The target was N-acetylgalactosamine-specific PTS system EIIA component 2 from Enterobacterales, possibly a single domain of it. Its site combined largely hydrophobic helix and strand surfaces with loops that offered backbone groups for hydrogen bonding.

Target sequence: MLSIILTGHGGFASGMEKAMKQILGEQSQFIAIDFPETSSTALLTSQLEEAIAQLDCEDGIVFLTDLLGGTPFRVASTLAMQNRAVK

Starting 90-residue minibinder: SNRIDILTRMVDSQVNAINAVLEDPDAASDVPALKIFIVILEPLIEIIEEVGRRLEEEGELSEEDRRIIESLKRQAERALREVKEALARQ

The predicted pose of the binder on its target:
């Protein structure tokens, strides 16, 4: 089963997670991590690393981000290269 | 326009990730992921349509911007169709 990590500015990830739970029910191998104004590149990196460690990534990870080229995208791309993730 | 640039980056972020998954046969058979992609893509298409509608109402939709919005909509609709086809094969 693929692992999915969803991240984005503000409440993007948590808002989508609520919709997913309402429509599909609880999903395993899925973590949503927000990037609000009170966050930082360093905190986001730490949160994404923790998410990777919590998930069983044997079958691969997909990082989904709100915007191409934004901070969540750049941090996720770096971690994907370091951890052999699908995206 | 700035709103079109943001919309393009949002659409590309989702579509590129989903297409990458669909190109890997093992990943493309992951039913929970395929269902999540549908939940993402359906409102994205509605957002593309709403942005187009609002810019047209404001008189700010150039022919170039119209072409971009139509292209983004076609990209998202193709991705949705492919995800649904992959799900149907499971």
């Amino acid at each position: 089963m693929l692992s999915i990590i969803l991240t984005g500015h503000g409440g993007f990830a948590s808002g989508m997670e609520k919709a997913m739970k309402q429509i599909l029910g609880e999903q395993s191998q899925f973590i949503a991590i927000d990037f609000p104004e009170t966050s930082s590149t360093a905190l986001l990196t730490s949160q994404l690393e923790e998410a990777i460690a919590q998930l069983d990534c044997e079958d691969g990870i997909v990082f989904l981000t709100d915007l191409l080229g934004g901070t969540p995208f750049r941090v996720a791309s770096t971690l994907a290269m370091q951890n052999r993730a699908v995206k | 326009s700035n709103r079109i640039d943001i919309l393009t980056r949002m659409v590309d972020s989702q579509v590129n990730a989903i297409n990458a998954v669909l190109e890997d046969p093992d990943a493309a058979s992951d039913v929970p992921a395929l269902k999540i992609f549908i939940v993402i893509l359906e409102p994205l298409i509605e957002i593309i349509e709403e942005v187009g509608r609002r810019l047209e109402e404001e008189g700010e939709l150039s022919e170039e911007d119209r072409r971009i919005i139509e292209s983004l909509k076609r990209q998202a609709e193709r991705a949705l169709r492919e995800v649904k086809e992959a799900l149907a094969r499971q």

All structures and binding effects described here were computed, not measured.

In the starting model, R9 on binder helix 1 hydrogen-bonded to the backbone of target L68, while binder S13 and Q14 bonded to target T65. Helix 2 laid I36, V39 and I40 over a patch formed by target I4, M16, M20, I23 and L24. A script chose the binder's mutations, applying each set to the best design so far.

Trial 1 combined M10L and V21I in helix 1, where M10 grazed target D66 and L67 and V21 rested on target V62. The predicted verdict was detrimental. The variant could not be placed reliably on the target, so no contacts explained why these conservative changes hurt.

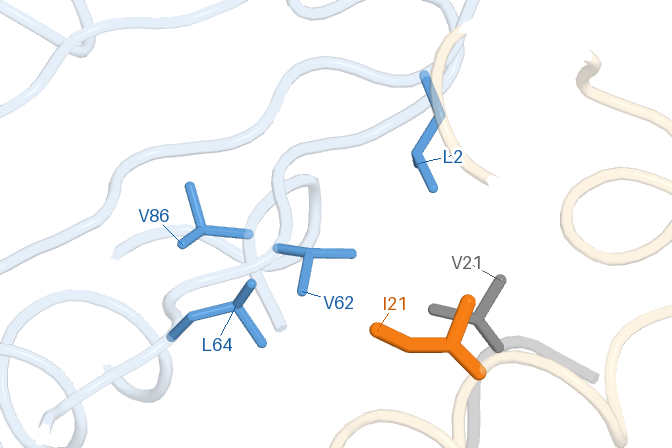
V21I near target L2, V62, L64 and V86, with the old side chain gray, the new one orange and target residues blue. Throughout, dashed lines are the polar contacts of just the one model drawn; the text goes by what most predictions agree on, which may be fewer bonds.

Trial 2 made Q75R and V83A in helix 3, where neither residue had lasting target contact. Given this pair, the binder was expected to bind better, and both were kept. The new residues also stayed off the interface. Binder D12 gained contact with target L68 and binder Q14 lost its bond to target T65, suggesting an indirect effect.

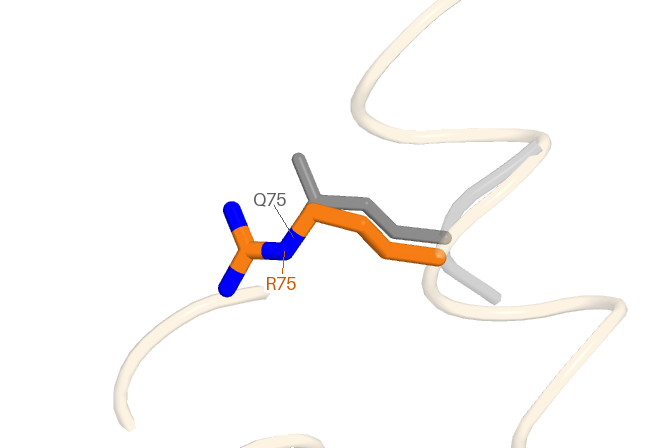
Q75R, with no target residue close enough to draw.

Trial 3 paired A17N, at a helix 1 alanine skimming target F63, L64, V86 and K87, with P25E, in a loop off the interface. Placed in the best design so far, they shifted predicted binding very unfavorably. No dependable model of the complex emerged. Crowding at position 17 or loss of the proline's rigidity could have been responsible.

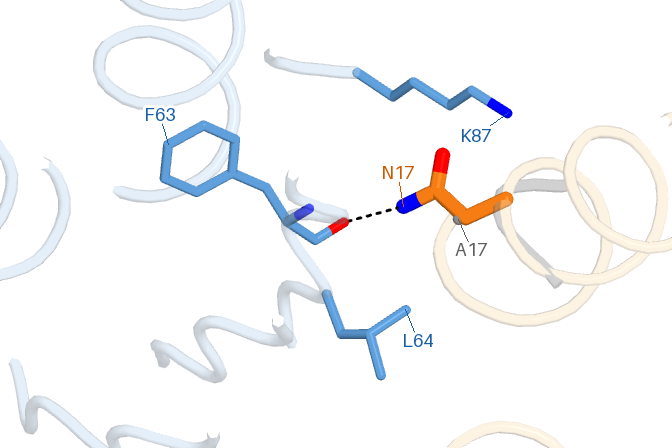
A17N beside target F63, L64 and K87.

Trial 4 introduced D12Y and Q14L in helix 1. D12 lay against target L68, and Q14 now hydrogen-bonded to the backbone of target D66. Afterward the binder was predicted to hold on more tightly, and both mutations were carried forward. Y12 stayed on target L68, while L14 lightly met target F12, L64 and T65. Binder M10 and I40 lost contact with target L67 and M16, respectively. Less polar side chains plausibly suited these hydrophobic neighbors, though neither mutation was tested alone.

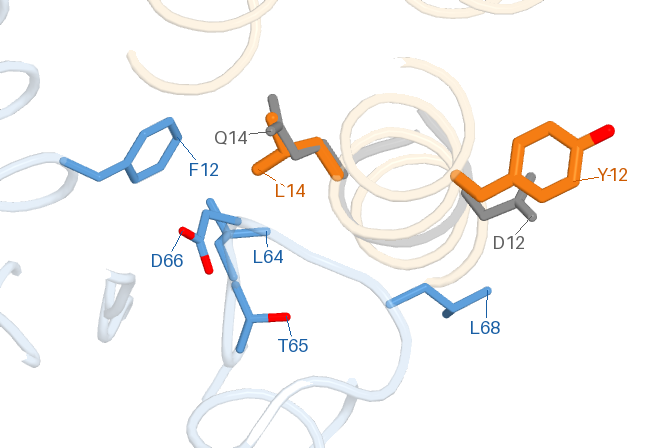
Q14L and D12Y with target F12, L64, T65, D66 and L68.

Trial 5 made P43R in helix 2, where the proline just reached target M16. The modelled association was stronger, and R43 was kept. It settled against target M16, as did binder I40, and binder M10 reached target F12, although binder Y12 and D30 left target L68 and M1. Arginine's long aliphatic stem can cover a methionine, and removing proline may also have steadied the helix.

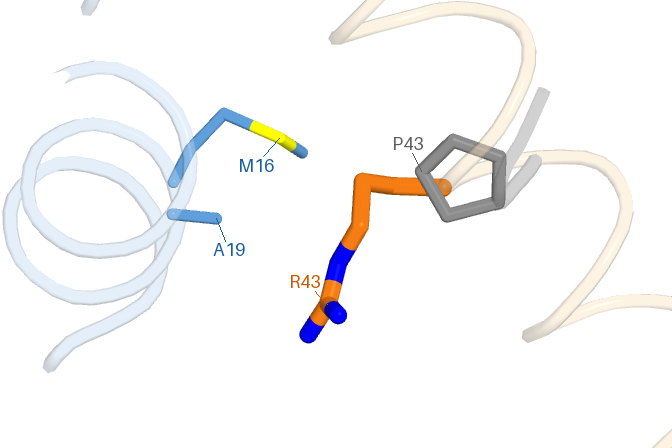
P43R beside target M16 and A19.

Trial 6 combined R9E and K35N. R9 lay on target L67 and bonded to the L68 backbone, while K35 in helix 2 leaned on target L24. The computed verdict was strongly detrimental. N35 preserved its contact, but E9 lost the hydrogen bonds and only brushed the loop. Glutamate's side chain cannot donate to a backbone carbonyl as arginine's can, which probably contributed.

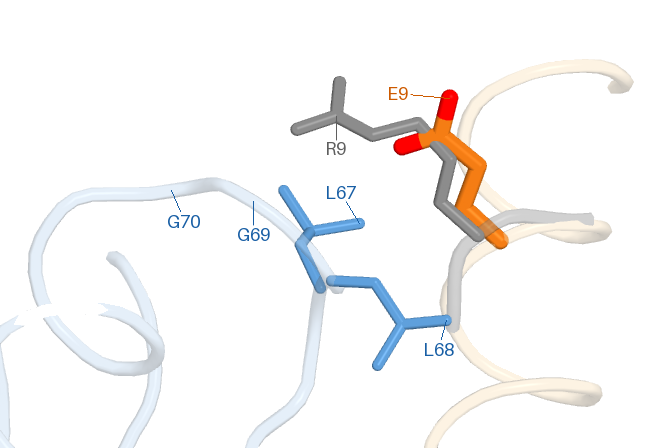
R9E by target L67, L68, G69 and G70.

Trial 7 tried L14Q, reverting a leucine that now rested on target F12, with E23D at a non-contacting helix 1 position. With these, the binder was expected to bind far worse. Q14 only skimmed target F12 and L64 through D66, and D23 made no lasting contact. Putting a polar amide beside the aromatic ring was the likelier cause.

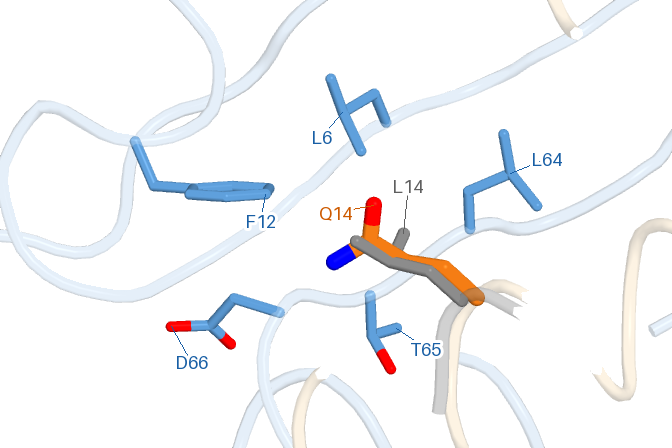
L14Q among target L6, F12, L64, T65 and D66.

Trial 8 made A79V at a helix 3 position without steady target contact. In the best design so far, it moved predicted binding sharply downward. V79 remained off the target. Binder I18 and D30 gained contacts, but binder R9 and S13 each lost a hydrogen bond, to target L68 and T65. The bulkier, branched valine may have disturbed how the binder's helices fitted together.

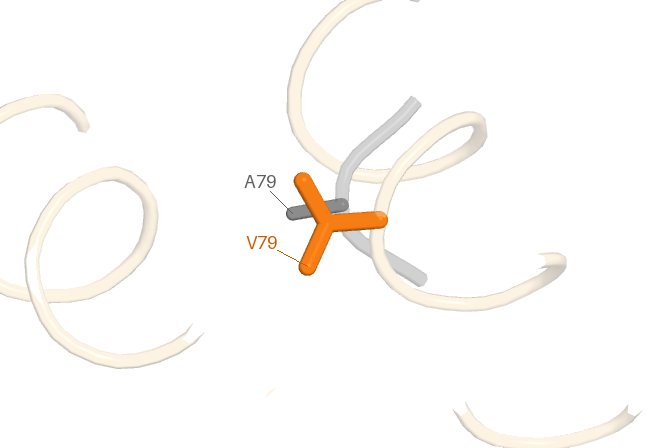
A79V, with no target residue within drawing range.

Trial 9 paired T8I with E23D, both at helix 1 positions lacking stable target contact. After the change, the modelled hold on the target was tighter, and both were retained. Neither new residue engaged the target, though binder D30 regained target M1, so the contacts explained little. That D23 was tolerated here pointed further toward L14Q as the problem in trial 7.

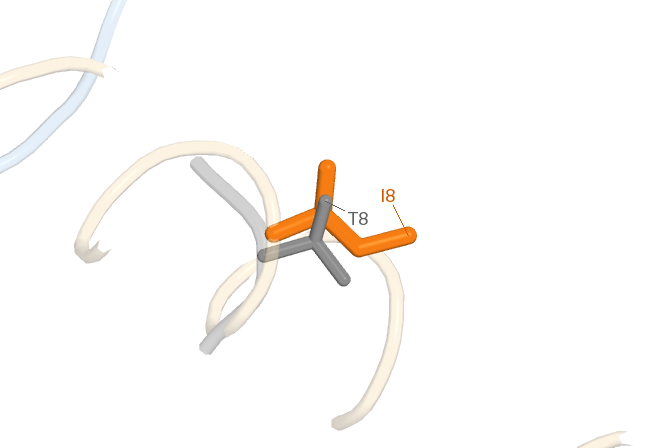
T8I, with no target residue near enough to show.

Trial 10 repeated A79V on the updated design, where A79 still lay off the interface. Predicted binding was again much weaker. V79 made no steady contact, while binder L14 gained target F12 and T65 and binder I18 gained target L64. Extra contacts thus did not ensure improvement, and the cost may have lain within the binder's fold.

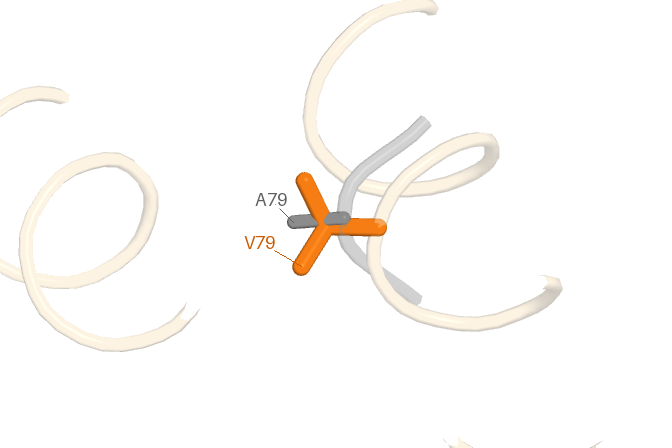
A79V in the updated design, with no target residue close enough to draw.

Trial 11 made I6T and L14T in helix 1. I6 grazed target L67, and L14 sat loosely among target L6, F12, L64 and T65. The prediction was a severe setback. T6 lost its contact and T14 no longer reached target L6. Binder R9 also lost its bonds to target L68, and binder M10 left target L67. Smaller, more polar residues probably supported the helix less well against this loop.

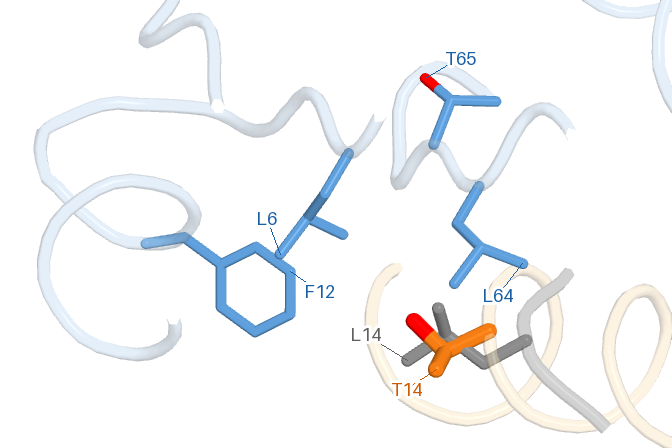
L14T with target L6, F12, L64 and T65.

Trial 12 tested M10S alone, replacing a methionine that lay against target F12 and L67. Given serine, the binder was predicted to bind much worse. S10 hydrogen-bonded to the backbone of target D66 and binder L14 nestled closer, but binder R9 and S13 each lost a hydrogen bond. The new polar contacts apparently could not replace methionine's hydrophobic reach.

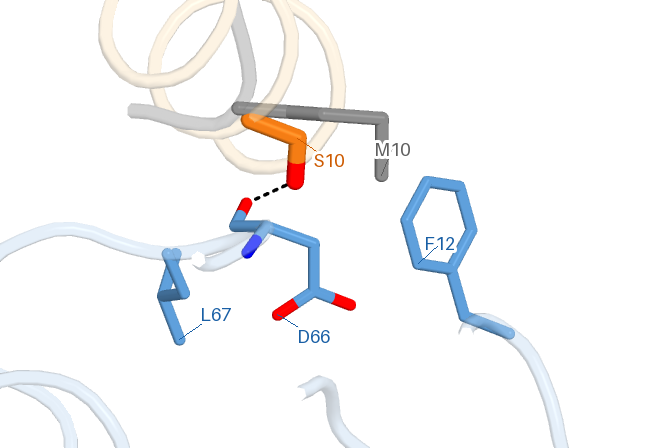
M10S near target F12, D66 and L67.

Trial 13 combined R9Y and R43K. R9 covered target L67 and L68 and bonded to the latter's backbone, and R43 rested on target M16. Together they shifted computed binding very unfavorably. K43 kept its contact, whereas Y9 lost the bonds and scarcely met the loop, and binder S13 lost a bond to target T65. As with R9E, losing arginine's hold on the backbone seemed the likelier cause, though neither trial isolated it.

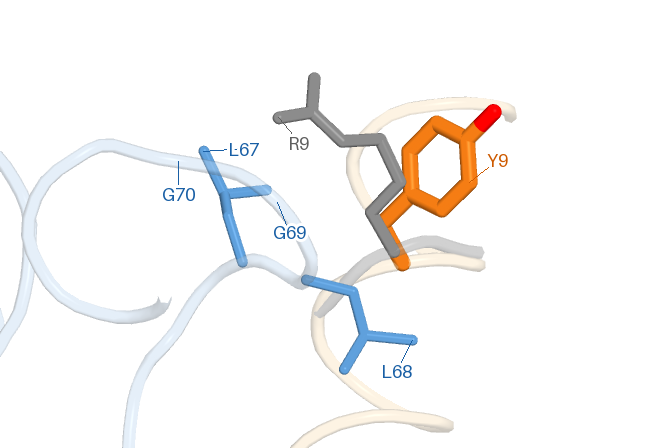
R9Y alongside target L67, L68, G69 and G70.

Trial 14 made M10A and L14I, where M10 contacted target F12 and L67 and L14 lightly touched the patch around target F12. The binder was then predicted to hold on far more loosely. I14 sat against target F12 and T65, but A10 contacted only target D66, and hydrogen bonds from binder R9 and S13 were lost. The resemblance to M10S suggested that position 10 needed length.

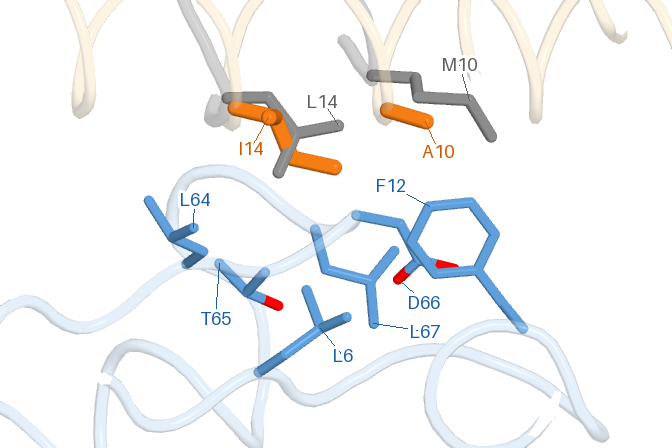
L14I and M10A with target L6, F12, L64, T65, D66 and L67.

Trial 15 made A33G in helix 2, where the alanine sat on target L2. The modelled association was weaker. G33 merely grazed target I4, and binder M10 lost target L67. Glycine removes a methyl group and makes helices more flexible, and either effect could have mattered.

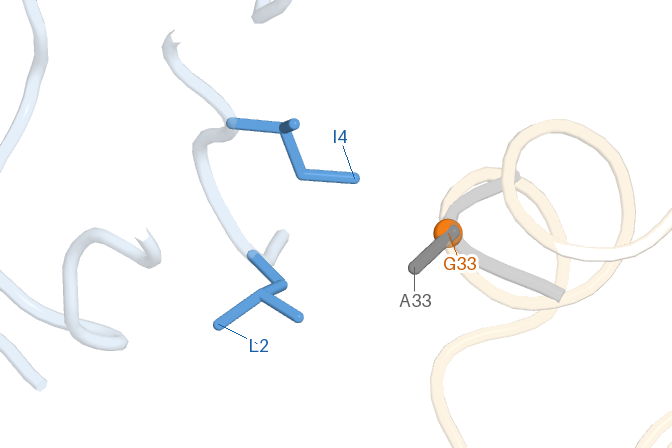
A33G next to target L2 and I4.

Trial 16 paired V21Y, at the valine on target V62, with I47F, at a helix 2 position without lasting contact. The predicted effect was highly detrimental. Y21 lay on target L2 instead, and binder D30 lost its packing there. F47 stayed off the target, while binder R43 gained target A19. Tyrosine may have been too large for the valine's niche, in keeping with V21I, although both came with another mutation.

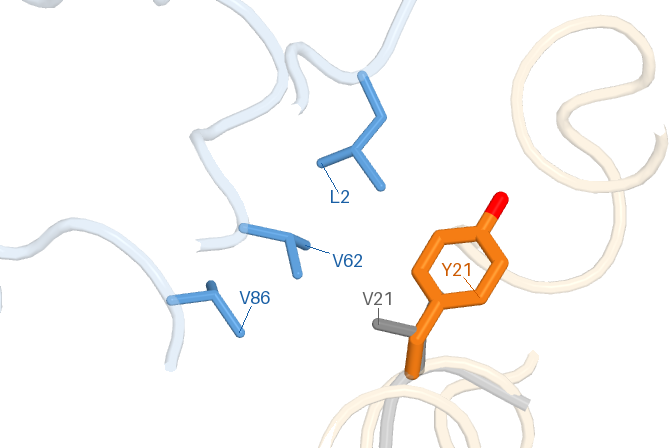
V21Y near target L2, V62 and V86.

Trial 17 combined L14Y, at the leucine loosely adjoining target F12, with I36K, at a helix 2 residue seated among target I4, M20, Q27 and F30. This binder was expected to bind far worse. K36 kept those neighbors and hydrogen-bonded to target Q27 and S28. Y14 made broad contact and bonded to the backbone of target T7, but binder R9 lost its hold on target L68. A charge in a hydrophobic patch, or displacement by the large ring, may have outweighed the gains.

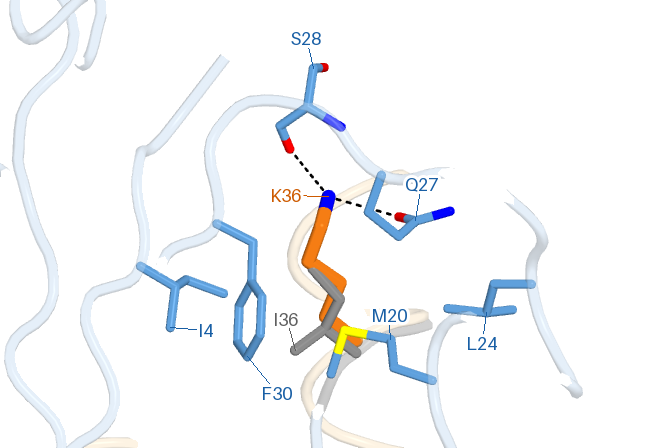
I36K among target I4, M20, L24, Q27, S28 and F30.

Trial 18 made A20P in helix 1, where the alanine brushed target K87, and I69V in helix 3, off the interface. Added to the best design so far, they shifted predicted binding favorably and were kept. Neither new residue touched the target steadily, and binder M10 lost target L67. The contacts did not explain the gain, particularly as proline usually disrupts helices.

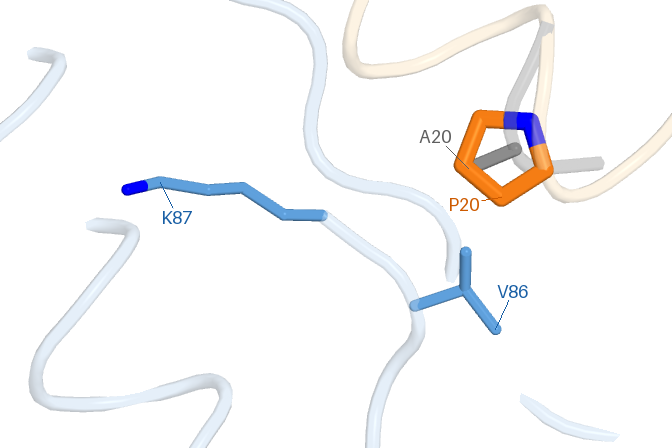
A20P near target V86 and K87.

The design from trial 18 was the best overall, carrying T8I, D12Y, Q14L, A20P, E23D, P43R, I69V, Q75R and V83A. It was predicted to bind far better than the start, with a confidently modelled interface.

Final sequence: SNRIDILIRMVYSLVNAINPVLDDPDAASDVPALKIFIVILERLIEIIEEVGRRLEEEGELSEEDRRIVESLKRRAERALREAKEALARQ

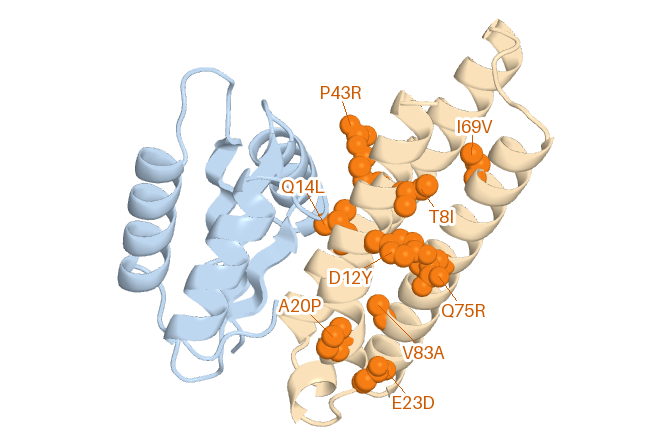
The final complex, with the target pale blue, the binder pale orange and side chains that differ from the start as orange spheres.

Overall, the predictions favored a binder that hydrogen-bonded to the target's T65 to L68 segment while covering the hydrophobic surface beside it. On binder helix 1, that meant R9 and S13 for the hydrogen bonds, a long nonpolar M10 against target F12, a medium-sized hydrophobic L14 and a compact V21 on target V62. Binder D30, P32 and A33 held the target's N-terminus. Along helix 2, hydrophobic I36, F37, V39 and I40 covered the surface around target I4, M20 and L24, flanked by the long stems of binder K35 and R43.

The clearest changes to avoid, each tested alone, were M10S, A33G and A79V, along with leaving proline at position 43. Paired mutations also argued against replacing binder R9, enlarging positions 17 or 21, making position 14 polar or charging position 36. Added contacts did not rescue variants that lost R9's backbone bonds, and positions off the interface moved predicted binding in both directions.